# Substitutions in a minibinder against ribosomal protein uS8

The binder covered a surface of bacterial small ribosomal subunit protein uS8 made mostly of β-strands and loops, where exposed backbone lay among hydrophobic and charged side chains. All structures and binding outcomes described here were computed rather than measured.

Target sequence: MIIDPIGDLLTRVRNAYLSRKIEVKVPYSKIKEDISKILKKNKYISDFEVVDEGNNKKSILLKLNDVRVTKYIPTLTRISKPGQRIYVGARDIKKSRNGHGIYIISTPKGVITGYEARSLNVGGELLCEVY

Starting sequence of the 77-residue binder: VPEPVPESRFKRARFVMTVDIRERRDVSFKVRAPDGKRHYILVRIRGGKVFVLWEDSEESRRVAERNLERLLRIVLQ

Backbone model:
């Protein structure tokens, strides 16, 4: 059992990028899929898909950007942790790196970016930062 | 919309560092400890000085110290 599935996802993506891999597979969970959608939408990965592994088990296959082309490796930093969860109100959500990155926030309106959370005037749990 | 944390809850303060940020900033956080208790922490910037403020308990002080680096990283960007 993985105690911090979000932290596990971020670590596996980071390590795959540092090793110049073109893809990485992680065990499925809803929160990981939601984060993967945001990473794809904001071009921190090229794509992802949910893969059926049999025995009612699924994985997420994340297709990474080609760093030789982009010349950029994203930084992915876990903020809220299972032992110390960090929440922020909508007014306190700041732009990551003066607008050059994103916060991913779990809110009553779903798992969304900090920009979206400010626009919807909702706060939530700061899951991670990506830039 | 989450309600702002009342400033009267922040009974303790510590100077943290000097920064090249002249605008005033107050960023409040709610940190949930493993036992389910919630601790309110405020990071404040005034005149290029950064302060951390917390509620009047030793437990809140420890939570503020434990999380300080992470909270500063958010506020100082």
């Amino acid at each position: 059992m993985i105690i911090d599935p979000i932290g596990d996802l971020l670590t596996r993506v980071r390590n795959a990028y540092l090793s110049r891999k073109i893809e990485v597979k992680v065990p499925y969970s809803k929160i990981k899929e939601d984060i993967s959608k945001i990473l794809k939408k904001n071009k921190y990965i090229s794509d992802f898909e949910v893969v059926d592994e049999g025995n009612n088990k699924k994985s997420i296959l994340l297709k990474l950007n080609d760093v030789r082309v982009t010349k950029y490796i994203p930084t992915l930093t876990r903020i809220s942790k299972p032992g110390q969860r960090i929440y922020v109100g909508a007014r306190d959500i700041k732009k990551s790196r003066n607008g050059h990155g994103i916060y991913i926030i779990s809110t009553p309106k779903g798992v969304i970016t900090g920009y979206e959370a400010r626009s919807l005037n909702v706060g939530g749990e700061l899951l991670c930062e990506v830039y | 919309v989450p309600e702002p944390v009342p400033e009267s809850r922040f009974k303790r303060a510590r100077f943290v560092m000097t920064v090249d940020i002249r605008e005033r900033r107050d960023v409040s956080f709610k940190v949930r400890a493993p036992d389910g208790k919630r601790h309110y922490i405020l990071v404040r910037i005034r005149g290029g000085k950064v302060f951390v403020l917390w509620e009047d308990s030793e437990e809140s002080r420890r939570v503020a110290e434990r999380n300080l680096e992470r909270l500063l990283r958010i506020v100082l960007q």

The binder's second strand paired with a target strand, through backbone hydrogen bonds from Lys30 and Arg32 to target Tyr87 and Arg85, respectively. Its helix lay against target Gln84 and Ile86. Each variant was compared with the parent sequence, meaning the best design up to that point. All substitutions were in the binder.

## K30M + R70E

This pair was predicted to weaken binding greatly. Binder Lys30 had rested against target Tyr87, while binder Arg70 had hydrogen-bonded to the backbone of target Ile79 and touched Lys81 and Ile86. Glutamate might have complemented target Lys81, but the variant gave no reliable complex in which to check this.

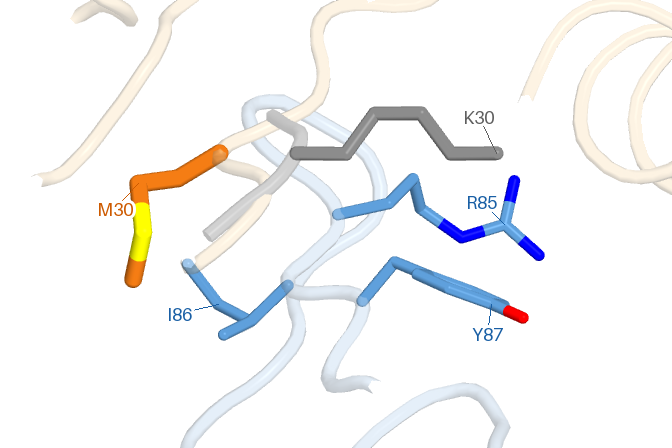
K30M near target Arg85, Ile86 and Tyr87, with the old side chain gray, the new one orange and target residues blue. Here and below, any dashes link polar atoms that lie close in one sampled model; some don't hold up in repeat predictions, and the text doesn't count them.

## V31W + A33M

Predicted affinity decreased sharply. On the pairing strand, binder Val31 had contacted target Gln84, and binder Ala33 had grazed target Gly83 and Gln84. The larger side chains may have crowded the paired strands, although their placement was uncertain.

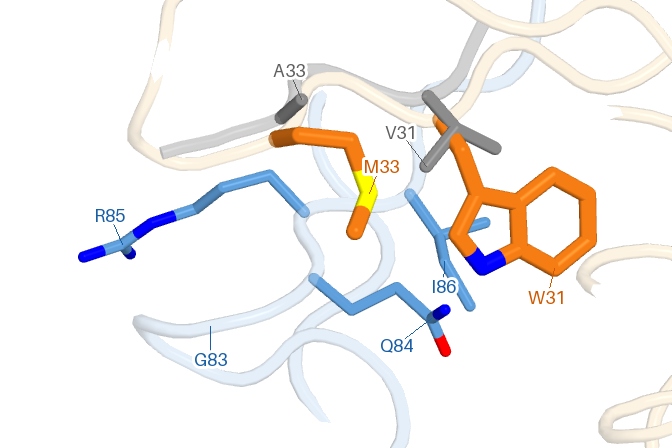
V31W + A33M beside target Gly83 through Ile86.

## V27E

The variant was predicted to bind far more weakly. Binder Val27, in the second strand, had sat against target Asp92. No dependable binding mode emerged, but repulsion between the new glutamate and that aspartate was a plausible cause.

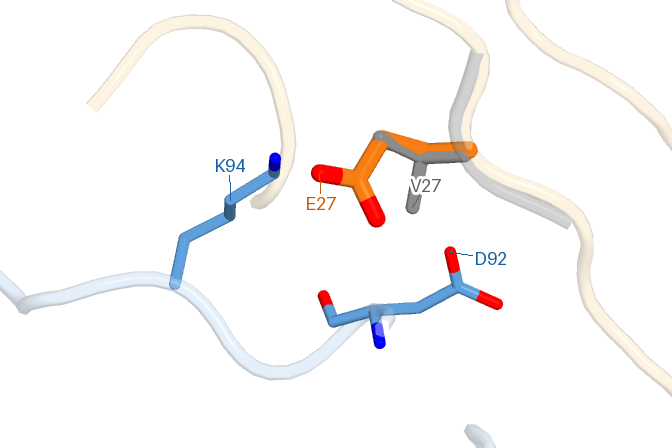
V27E overlaid on the parent's pose, near target Asp92 and Lys94.

## R32F + A33Q

These substitutions were computed to be highly unfavorable. Binder Arg32 had bonded to target Arg85 through its backbone, which phenylalanine could in principle also do, and binder Ala33 had made little contact. Those contacts did not explain the loss, and the new ones could not be established.

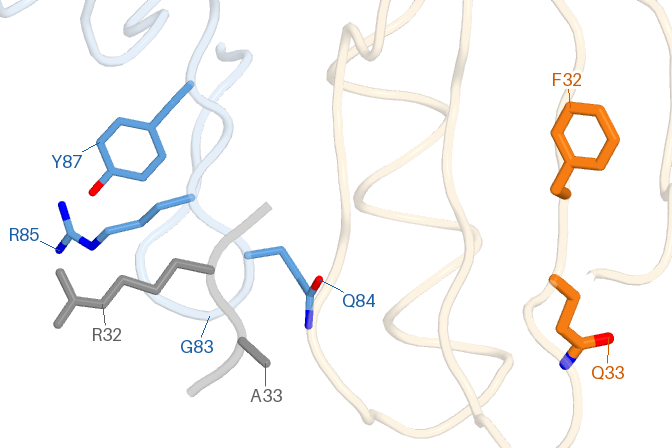
R32F + A33Q overlaid on the parent's pose, near target Gly83, Gln84, Arg85 and Tyr87.

## Q77N

Predicted affinity was essentially unchanged. At the binder's C-terminus, Gln77 had hydrogen-bonded to target Tyr103, Glu129 and the Arg97 backbone. The shorter amide kept these bonds and added contacts with target Arg97, while binder Phe29 met target Val88. Either amide appeared adequate, and the parent sequence was retained.

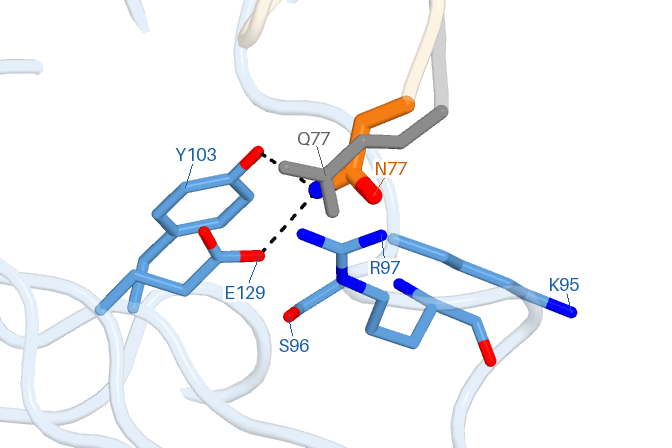
Q77N among target Arg97, Tyr103 and Glu129.

## R32D + R70W

The modelled interaction became much weaker. Binder Arg32 had paired with target Arg85, and binder Arg70 had reached target Ile79, Lys81 and Ile86; the variant had no well-defined placement. Aspartate's poor fit to β-strands or tryptophan's bulk could have been responsible.

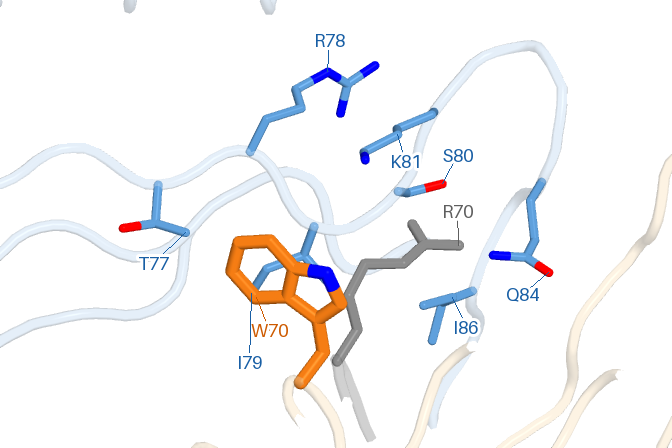
R70W near target Ile79, Lys81, Gln84 and Ile86.

## V31W + A33H

This combination was predicted to weaken binding severely. Large rings replaced two small side chains near target Gly83 and Gln84, and no trustworthy complex resulted. Tryptophan was common to this variant and V31W + A33M, but both also enlarged binder Ala33, so neither position could be blamed alone.

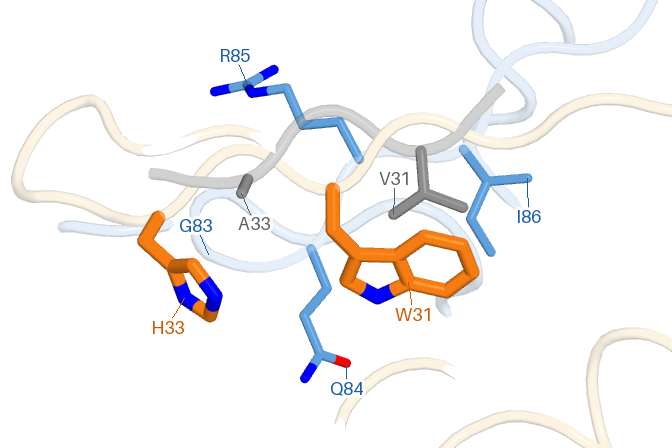
V31W + A33H beside target Gly83 through Ile86.

## S28N + R70V

Predicted affinity increased, and the variant became the parent sequence. Binder Ser28 had hydrogen-bonded to target Asp92, and Asn28 did so through its backbone. In the helix, Val70 exchanged arginine's hydrogen bond to target Ile79 for nonpolar contact with that residue, and removed a positive charge near target Lys81. Binder Phe29 also gained contact with target Val88. This comparison alone could not apportion the gain.

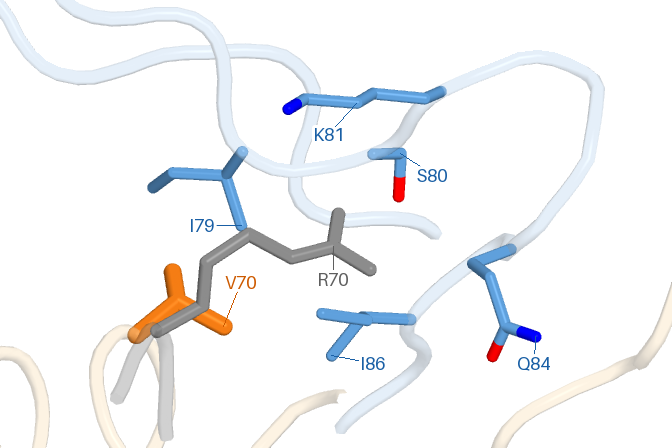
R70V near target Ile79, Lys81 and Ile86.

## P2Y + F29I

The pair was computed to be strongly unfavorable. Binder Pro2, in a loop, had only brushed target Gly123, whereas binder Phe29 had covered target Ile86 and Val88. Losing the aromatic ring from this hydrophobic patch was a reasonable explanation, but the bound geometry was uncertain and P2Y may have contributed.

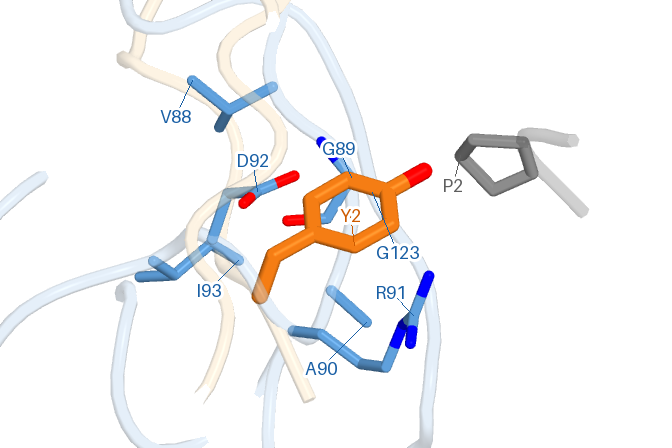
P2Y overlaid on the parent's pose, near target Gly123 and Val88 through Ile93.

## N28R + K30M

This variant was predicted to bind much more weakly. It altered two strand residues, Asn28 and Lys30, that had bonded to target Asp92 and Tyr87, and it could not be positioned reliably. K30M again accompanied a loss, though again with another substitution.

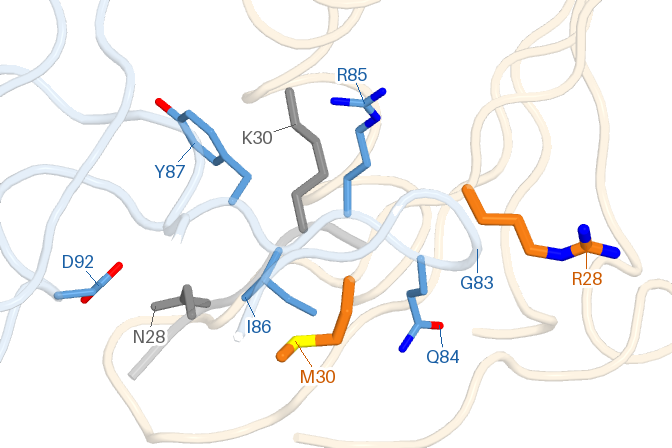
N28R + K30M near target Ile86, Tyr87 and Asp92.

## V70R

Restoring arginine left the modelled interaction about as strong as before, and Val70 was kept. Binder Arg70 regained its bond to the target Ile79 backbone and its contacts with Lys81 and Ile86, perhaps offset by repulsion from Lys81. Because this variant differed from the start only by S28N, that substitution probably supplied most of the earlier gain.

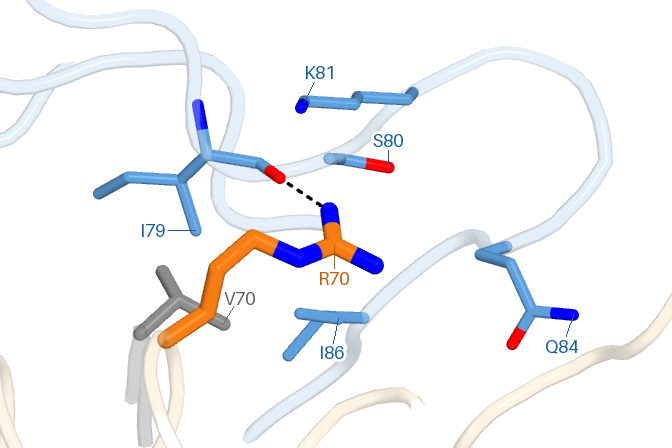
V70R near target Ile79, Lys81 and Ile86.

## P34A + I45V

Together these were predicted to strengthen binding, and both were carried forward. Binder Pro34, in the loop after the pairing strand, had leaned on target Gly83. Ala34 kept that contact and added a backbone-to-backbone hydrogen bond. Unlike proline, alanine has an amide hydrogen to donate, which may have extended the pairing. Binder position 45, in the third strand, made no consistent target contact with either side chain, although an indirect effect remained possible.

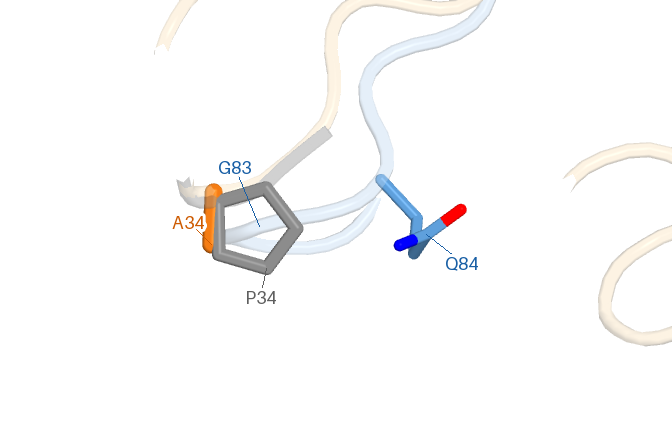
P34A beside target Gly83 and Gln84.

## K30M + A34P

A large decrease in predicted affinity followed. The complex was too uncertain to inspect, but returning proline presumably removed the new bond to target Gly83. Methionine simultaneously replaced the lysine lying against target Tyr87, so the effects were confounded.

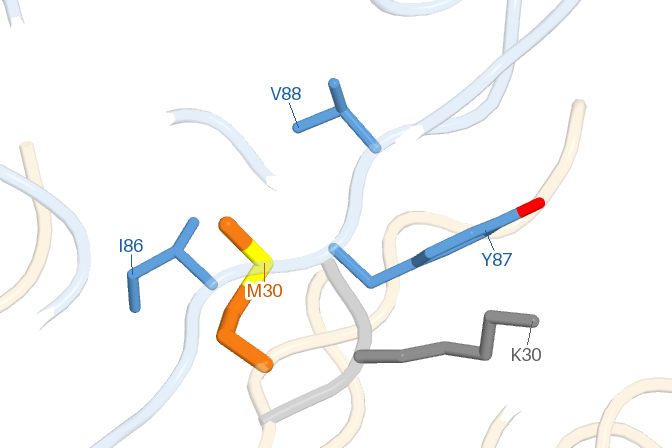
K30M near target Ile86, Tyr87 and Val88.

## V27A + R73D

The modelled interaction got far weaker. Binder Val27 had contacted target Asp92, and Arg73, in the binder's helix, had lightly touched target Thr77 and Glu129. Alanine may have given up packing, and aspartate may have repelled Glu129, but no credible arrangement was available to support either idea.

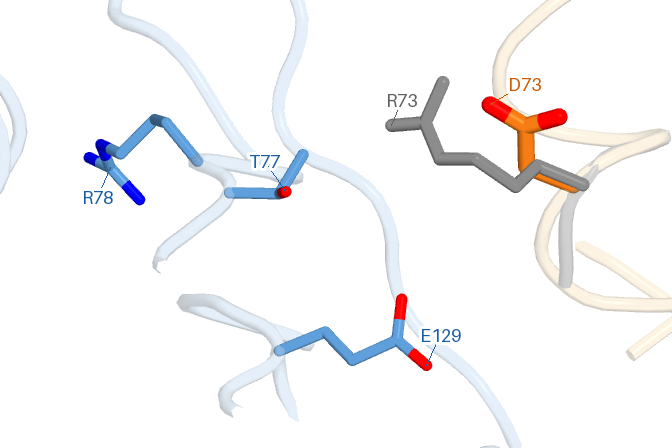
R73D overlaid on the parent's pose, near target Thr77, Arg78 and Glu129.

## K30M

On its own, K30M was predicted to weaken binding greatly, leaving no well-defined complex. Methionine can form the same backbone bonds as lysine, so the side chain probably mattered, perhaps through an interaction of its positive charge with the ring of target Tyr87. This substitution could have accounted for the losses in all three pairs that contained it, leaving its partners' effects unresolved.

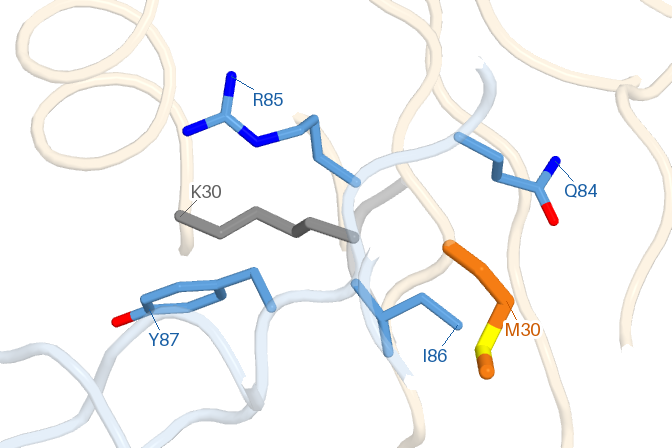
K30M beside target Gln84 through Tyr87.

## I74Y

The variant was predicted to bind more tightly and was adopted. In the binder's helix, Ile74 had contacted target Ile79 and Tyr103. Tyr74 lay against target Lys94, Tyr103 and Leu126, and hydrogen-bonded to the backbone of target Asp92 and Lys94. A longer, hydroxyl-tipped ring apparently suited a site that combined nonpolar surface with exposed backbone. Binder Asn67 and Val70 also gained packing against target Gln84 and Ile86, respectively, although binder Arg25 came near the like-charged target Lys94.

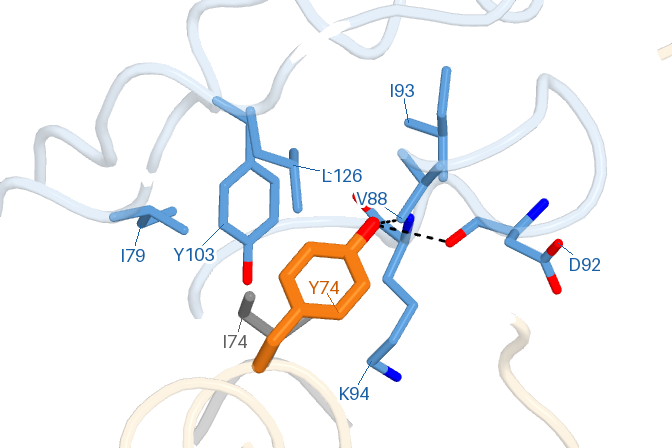
I74Y among target Ile79, Asp92, Lys94, Tyr103 and Leu126.

## S28N + P34A + I45V + R70V + I74Y

The best design combined these five substitutions and was predicted to bind far more tightly than the start. In its confidently modelled interface, binder Arg73 also formed a salt bridge with target Glu129 and a hydrogen bond with target Tyr131.

Final sequence: VPEPVPESRFKRARFVMTVDIRERRDVNFKVRAADGKRHYILVRVRGGKVFVLWEDSEESRRVAERNLEVLLRYVLQ

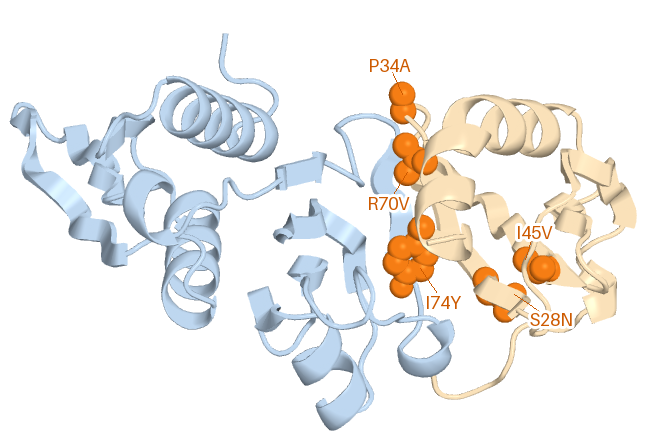
The final complex, with the target pale blue, the binder pale orange and side chains that differ from the start as orange spheres.

Overall, the predictions favored a binder strand paired with the target backbone from Gly83 to Tyr87. Lysine at binder position 30 and valine at 27 had direct support from single substitutions. Less direct evidence favored asparagine at 28, phenylalanine at 29 over target Ile86 and Val88, and a residue at 34 able to donate a backbone hydrogen bond. On the helix, the predictions favored tyrosine at 74 and were consistent with a positive charge at 73. Position 70 accepted valine or arginine, and the terminal position 77 accepted either amide. They argued against methionine at 30, glutamate at 27 beside target Asp92, and bulky side chains at 31 and 33 together.